The target is a bacterial DUF503 domain-containing protein, or possibly one domain of it: MNVGVLILILQIPGCSSLKEKRGRLKPLLSRLQKEFKLSAAEVDDHDIWGRTVVACALVSNNAQHTQSALQKVANWVEREWRDMQLEDAQIEII

The starting design is an 85-residue helical minibinder: GSLESIFKKLGNTLLEHIIIFLFFLVFIRRKKKNSKEYKEYKKDAKEFYKELKELLKENEGFDKEEQKEFKEFLKKLLDKVFKSQ

Here is the predicted structure of the unmutated complex.
Amino acid sequence: MNVGVLILILQIPGCSSLKEKRGRLKPLLSRLQKEFKLSAAEVDDHDIWGRTVVACALVSNNAQHTQSALQKVANWVEREWRDMQLEDAQIEII
Amino acid sequence: GSLESIFKKLGNTLLEHIIIFLFFLVFIRRKKKNSKEYKEYKKDAKEFYKELKELLKENEGFDKEEQKEFKEFLKKLLDKVFKSQ
């Protein structure tokens, strides 16, 4: 049994308040949870308007499959979530 | 008790704490053992682990067997990360 962790470091261009940040962040977290069936939350930079750090978790019996699945999520965020800019994505299997 | 089913039953507060705990474990694995950063993250991870245990006790959605399984899982992750260095 493995836990895959995806860390997404995202810039939020033009964001001018914490209220606006939460409004942009909530749809991303919802999409990660519902479409990709990940557990997801903001884990750092909570008080920074233009940046967020999101972590996602996936529990699996297959570390290689988990690695591939999380890479696909990172690729999707970079290509499709144009409301934000992906600065970095890190995948760890614990 | 599948760990996957336990993760699905998590309330918002417990889920957030678990994800932050996992985030700290990732950072600990990347730090040089016994560095200042490693020691600080190790302390924080242990504090989060204690908080997770208390939140799990207070959660009415888990029976005693599920609580035990999840506590053992969290302990196993903590040990795996600290022993891997």
């Amino acid at each position: 049994m493995n836990v895959g962790v995806l860390i997404l470091i995202l810039q939020i261009p033009g964001c001018s308040s914490l209220k606006e940040k939460r409004g942009r962040l909530k749809p991303l977290l919802s999409r990660l949870q519902k479409e990709f069936k990940l557990s997801a939350a903001e884990v750092d930079d909570h008080d920074i308007w233009g940046r967020t750090v999101v972590a996602c978790a996936l529990v699996s019996n297959n570390a290689q499959h988990t690695q591939s699945a999380l890479q696909k999520v990172a690729n999707w965020v970079e290509r499709e979530w144009r409301d934000m800019q992906l600065e970095d994505a890190q995948i760890e299997i614990i | 008790g599948s760990l996957e089913s336990i993760f699905k039953k998590l309330g918002n507060t417990l889920l957030e704490h678990i994800i932050i705990f996992l985030f700290f474990l990732v950072f600990i694995r990347r730090k040089k053992k016994n560095s200042k950063e490693y020691k600080e993250y190790k302390k924080d991870a242990k504090e989060f682990y204690k908080e997770l245990k208390e939140l799990l006790k207070e959660n009415e959605g888990f029976d005693k067997e599920e609580q035990k399984e999840f506590k053992e899982f969290l302990k196993k992750l903590l040990d795996k990360v600290f022993k891997s260095q």

The site is mainly a face of the target's strands, with hydrophobic V3, V5, I7, A41, V43, A55, V59 and I94 alongside polar S39, Q90 and E92. The binder lays its second helix across this face, flanked by its first and fourth. All structures and binding changes here are computed, and none is measured in the lab.

Problem. Binder E16 grazes target A41, and L77, in the fourth helix, rests on target V3 and I94. Is the E16K, L77F mutant predicted to improve on the starting design?

Solution. No, it is a large step backward, with no reliable pose. Either the charge reversal or crowding by the ring could be responsible.

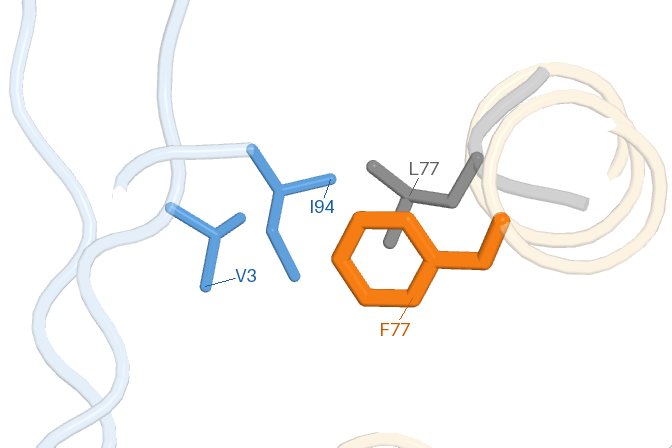
L77F beside target V3 and I94, with the old side chain gray, the new one orange and target residues blue. Here and below, any dashes link polar atoms that lie close in one sampled model; the text goes by what most predictions agree on, which may be fewer bonds.

Problem. Binder R30, in the second helix, hydrogen-bonds to target Q90 and forms a salt bridge with E92. Could R30L with L77K cost the binder some grip?

Solution. Yes, the predicted grip loosens greatly, and the pose is uncertain. Leucine cannot make those polar bonds, while lysine brings charge to a hydrophobic patch; either may hurt.

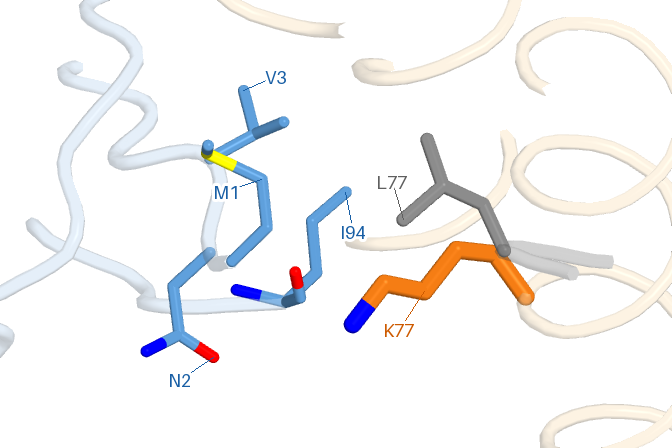
L77K with target M1, N2, V3 and I94.

Problem. Binder V26 sits against target V5, I7 and E92, while V81 only brushes I94. Is V26R with V81I likely to gain or lose affinity?

Solution. It is predicted to lose a great deal, leaving no dependable placement. Despite the nearby target E92, arginine may be too long and polar for this spot.

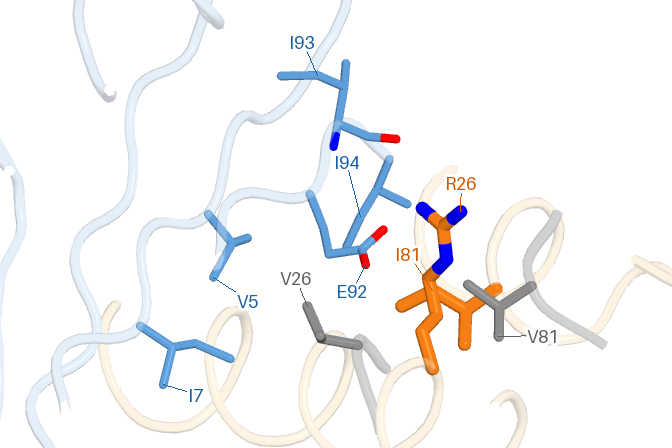
V26R and V81I, overlaid on the earlier pose, with target V5, I7, E92 and I94.

Problem. Binder F7, in the first helix, leans on target V59, and L22, in the second, on target V3. Does F7T with L22Y bind less or more avidly?

Solution. Far less avidly, by prediction, and without a clear pose. Threonine offers less hydrophobic surface, and tyrosine may bury a hydroxyl among nonpolar groups.

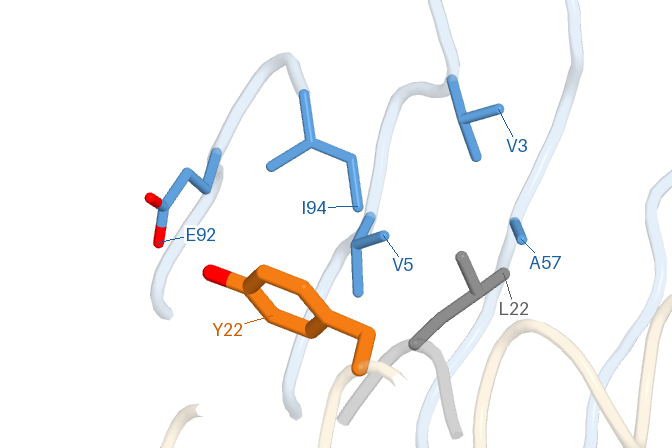
L22Y with target V3, V5, A57 and I94.

Problem. Binder L25 lies against target I94, which V81 just reaches. Could L25P with V81I weaken the interaction?

Solution. Yes, the modelled interaction weakens sharply and has no settled geometry. Proline may distort the middle of the helix, although V81I, now shared by two poor mutants, is also suspect.

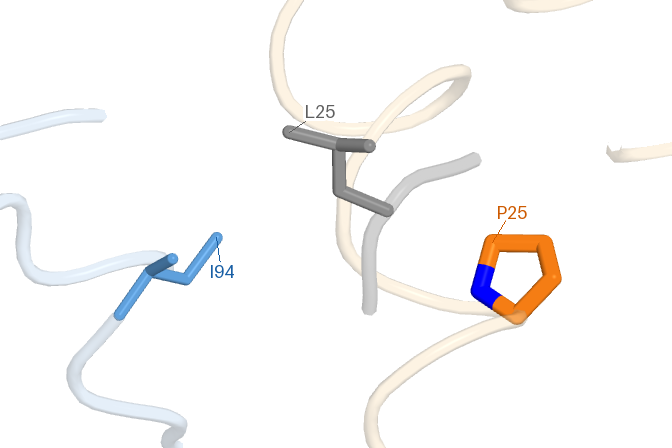
L25P, overlaid on the earlier pose, with target I94.

Problem. Binder L22 touches target V3, while R29 pairs with target E92 and hydrogen-bonds to the I93 backbone. Is L22F with R29Q predicted to be an improvement?

Solution. Yes, and it becomes the working design. F22 spans target V3, A57 and I94, and Q29 trades the polar bonds for packing on I94. Binder E16 settles on target A41, while E4 leaves target V59 and L77 leaves I94. Broader hydrophobic coverage may help, but neither mutation can be credited alone.

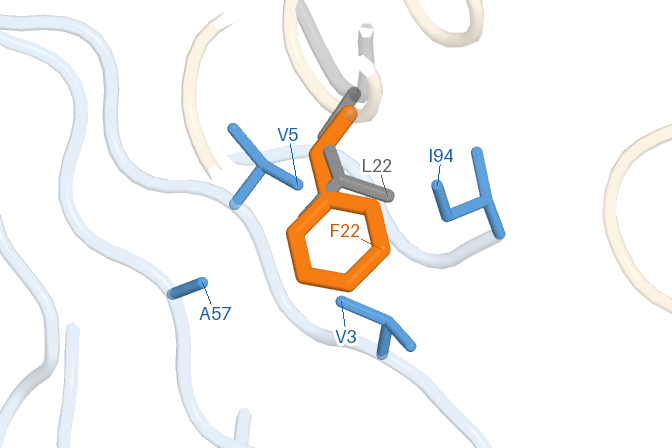
L22F with target V3, V5, A57 and I94.

Problem. In the second helix, binder I19 covers target S39, A41, A55 and A57, and F23 covers I7, V43, D44 and V53. Could I19F with F23L loosen the grip?

Solution. Yes, the predicted grip loosens severely, with no trustworthy pose. A ring at 19 may not fit against the strands, and leucine at 23 may cover too little.

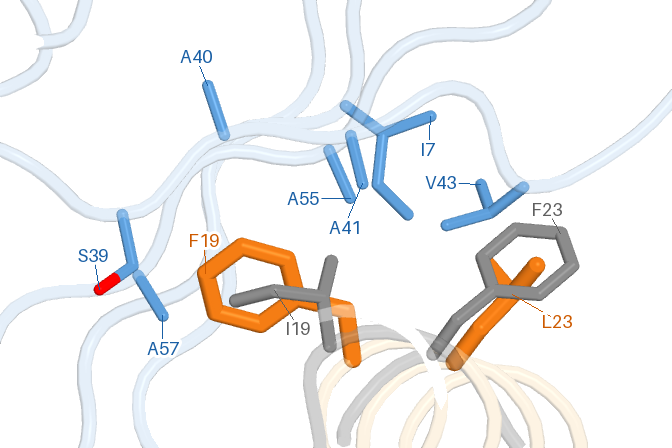
I19F and F23L with target I7, S39, A41, V43 and A55.

Problem. Binder L3, in the first helix, contacts target M1, and I19 faces the target's cluster of alanines. Should L3Q with I19Y gain or lose affinity?

Solution. It is expected to lose heavily, and its placement is unresolved. A second aromatic at 19 strengthens the suspicion of crowding, though L3Q also gives up a hydrophobic side chain.

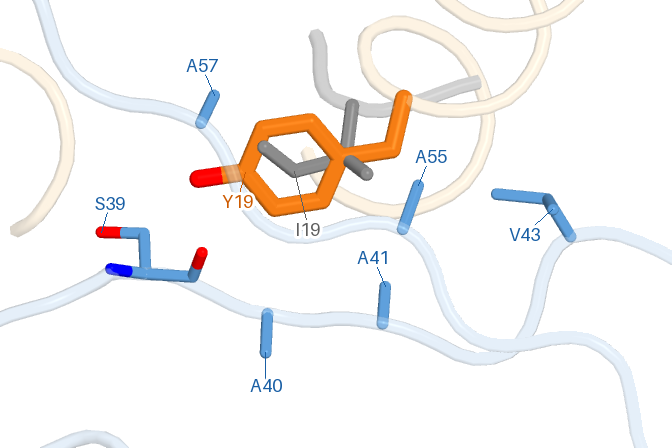
I19Y with target S39, A41, A55 and A57.

Problem. Binder F7 rests on target V59, and F22 on target V3, A57 and I94. Does F7M with F22A bind less or more avidly than the working design?

Solution. Much less avidly in the prediction, which yields no firm pose. Methionine remains sizeable and hydrophobic, so a gap left by alanine seems the likelier cause.

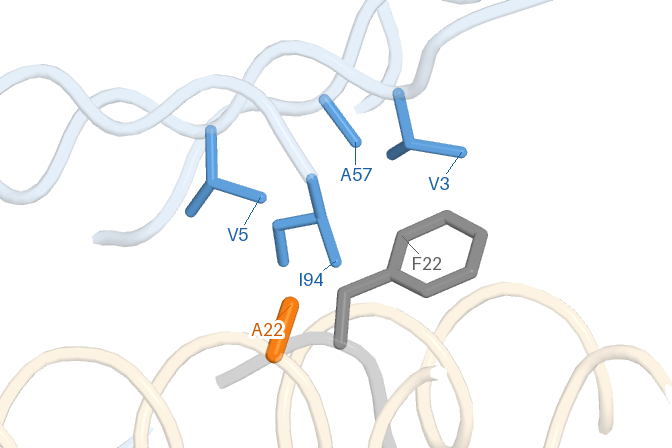
F22A with target V3, V5, A57 and I94.

Problem. Binder V26 meets target V5 and E92, and F73, in the fourth helix, meets target M1 and V3. Could V26I with F73Y weaken the interaction?

Solution. Yes, it is predicted to weaken greatly, with the pose in doubt. The known contacts do not explain so large an effect from an added methyl and hydroxyl.

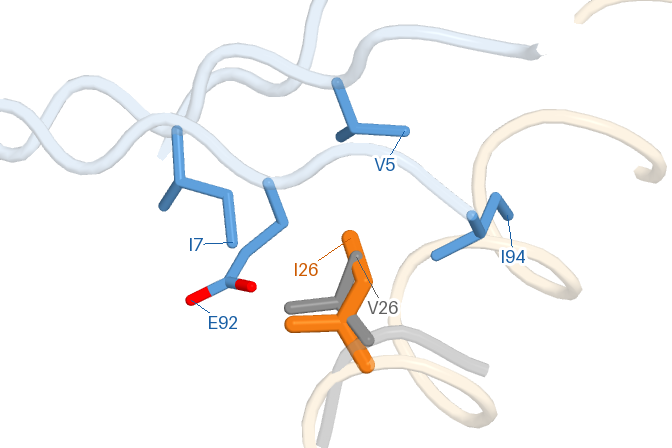
V26I with target V5, I7, E92 and I94.

Problem. Binder I20 touches target V43, and F23 touches I7, V43, D44 and V53. Is I20P with F23Y predicted to improve on the working design?

Solution. Yes, by a wide margin, and both mutations are carried forward. P20 stays on target V43, Y23 keeps I7 and V43 but leaves D44 and V53, and binder E16 comes off target A41. These contacts do not explain the gain. Proline might reshape the helix, or the hydroxyl might suit the edge of the site.

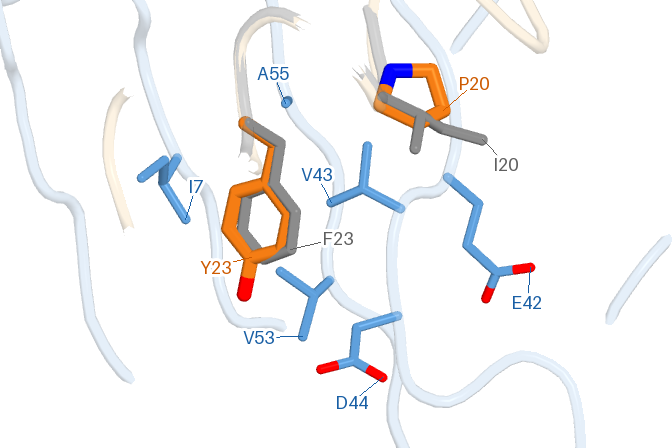
F23Y and I20P with target I7, V43, D44 and V53.

Problem. Binder I19 now lies over target S39, A40, A41 and A55, and L77 over target V3. Could I19V with L77E cost some grip?

Solution. Yes, the computed grip loosens drastically, and no credible pose emerges. Valine removes only a carbon, so placing a carboxylate against target V3 is the more plausible trouble.

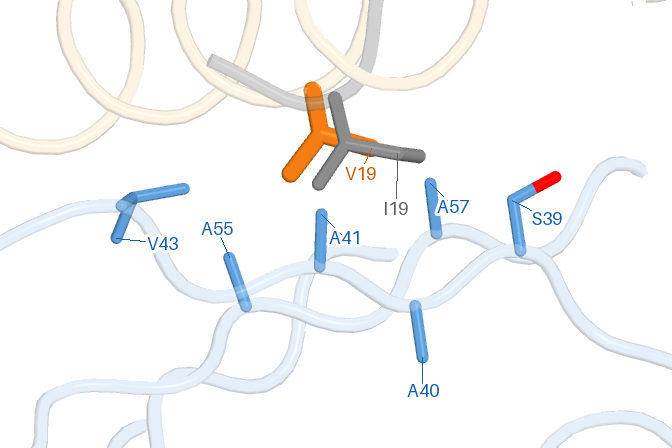
I19V with target S39, A40, A41 and A55.

Problem. Binder I19 has those same neighbours, and Y23 presses on target I7 and V43. Is I19M with Y23S likely to gain or lose affinity?

Solution. It is predicted to lose affinity. M19 leaves target A40 and reaches C56 and A57, while S23 retains only V43. Binder K80 gains a hydrogen bond to the target I94 backbone, but F22 leaves I94 and R30 loses its bond to Q90. Removing the ring from target I7 may contribute.

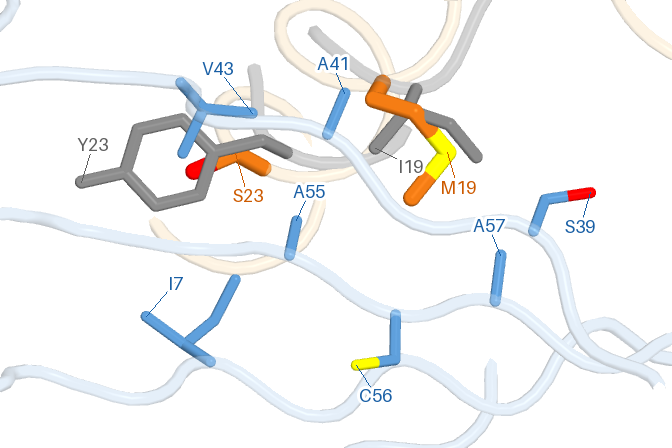
I19M and Y23S with target I7, A41, V43, C56 and A57.

Problem. Binder L15, in the second helix, rests on target S39, and F73 on target V3. Does L15R with F73R bind less or more avidly?

Solution. The model says far less avidly, and cannot place it with confidence. Both mutations put long, charged side chains where hydrophobic ones sat, with no acidic partner among the old contacts.

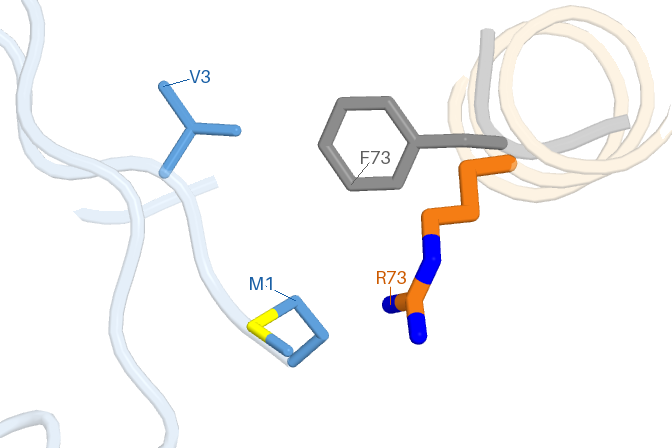
F73R, overlaid on the earlier pose, with target M1 and V3.

Problem. Binder R30 still bonds to target Q90 and E92, and L77 sits on target V3. Could R30Q with L77F weaken the interaction?

Solution. Yes, a large weakening is predicted, with no convincing pose. Glutamine cannot form the salt bridge, and L77F has appeared in a poor mutant before, so either could be the cause.

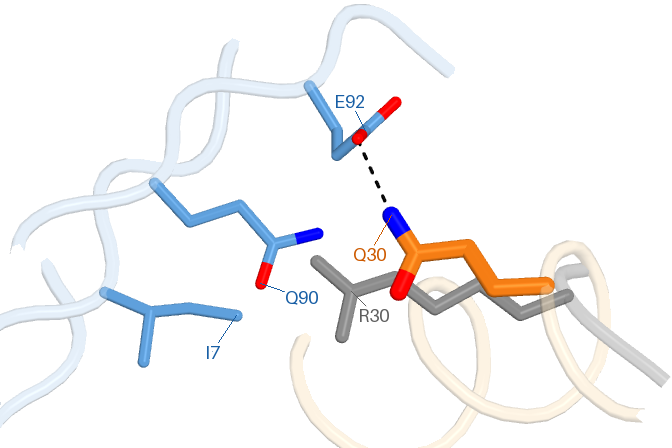
R30Q with target I7, Q90 and E92.

Problem. Binder I19 covers target S39, A40, A41 and A55, and F22 covers V3, A57 and I94. Is I19V with F22L predicted to be an improvement?

Solution. Yes, and this is the new working design. V19 keeps the same partners, while L22 only skims target V3, V5, A57 and I94. Binder V26 and L77 now reach target I94, and K80 hydrogen-bonds to its backbone. The smaller pair may let the helices settle closer. The result also points to L77E as the earlier liability, and suggests that the ring at 22 is dispensable.

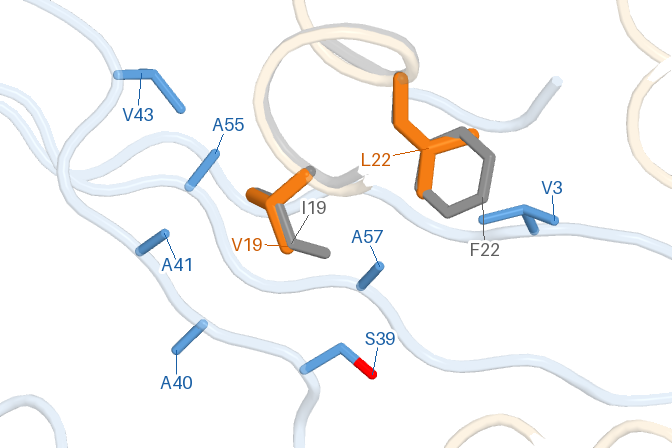
I19V and F22L with target V3, S39, A41, A55 and A57.

Problem. Binder F7 contacts target V59 and makes a backbone hydrogen bond with S39, while R30 holds target Q90 and E92. Could F7M with R30K loosen the grip?

Solution. No, the predicted grip stays about as before, and the working design stands. K30 preserves the hydrogen bond and salt bridge, so either positive side chain seems to serve. M7 keeps target V59 without the S39 bond, and binder F73 leaves target M1.

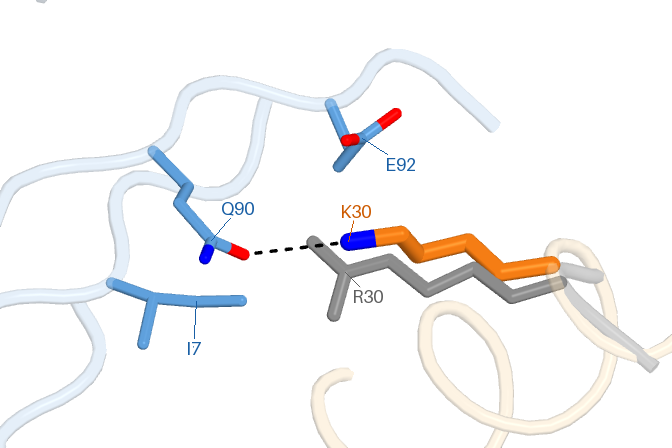
R30K with target I7, Q90 and E92.

Problem. Binder P20 sits on target V43, and R30 engages Q90 and E92. Should P20Y with R30K gain or lose affinity?

Solution. It is expected to lose affinity. Y20 still touches target V43, and K30 keeps the polar bonds; binder L22 settles on target V3 as F73 leaves M1. Since R30K appeared tolerated just before, P20Y is the likelier cause, perhaps through helix shape, as the contacts reveal little.

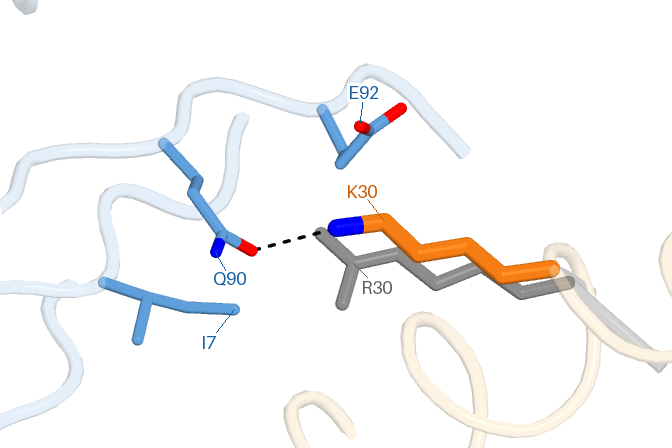
R30K beside target I7, Q90 and E92.

The best design overall is the I19V, F22L mutant. It differs from the start by I19V, I20P, F23Y and R29Q, and is predicted to bind far better, with a confidently modelled interface: GSLESIFKKLGNTLLEHIVPFLYFLVFIQRKKKNSKEYKEYKKDAKEFYKELKELLKENEGFDKEEQKEFKEFLKKLLDKVFKSQ

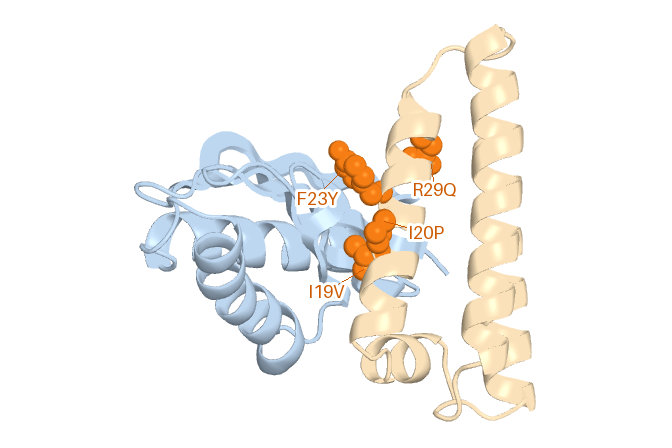
The final complex, with the target pale blue, the binder pale orange and side chains that differ from the start as orange spheres.

What does this target want? The predictions favor a closely fitted hydrophobic second helix on its strands. That means a compact branched residue at binder position 19 over target A41 and A55, proline at 20 on V43, an aromatic at 23 on I7, and leucine or phenylalanine at 22. Binder L15, L25 and V26 extend this surface, and arginine or lysine at 30 serves target Q90 and E92.

On the flanks, the predictions favor phenylalanine or methionine at binder position 7 against target V59, and keeping F73 and L77 on target V3, with K80 at the I94 backbone. They disfavor new charges at binder positions 15, 26, 73 and 77, rings at 19 and 77, very small residues at 22 and 23, proline at 25 and a neutral residue at 30. Because every mutant pairs two mutations, each of these preferences remains an inference.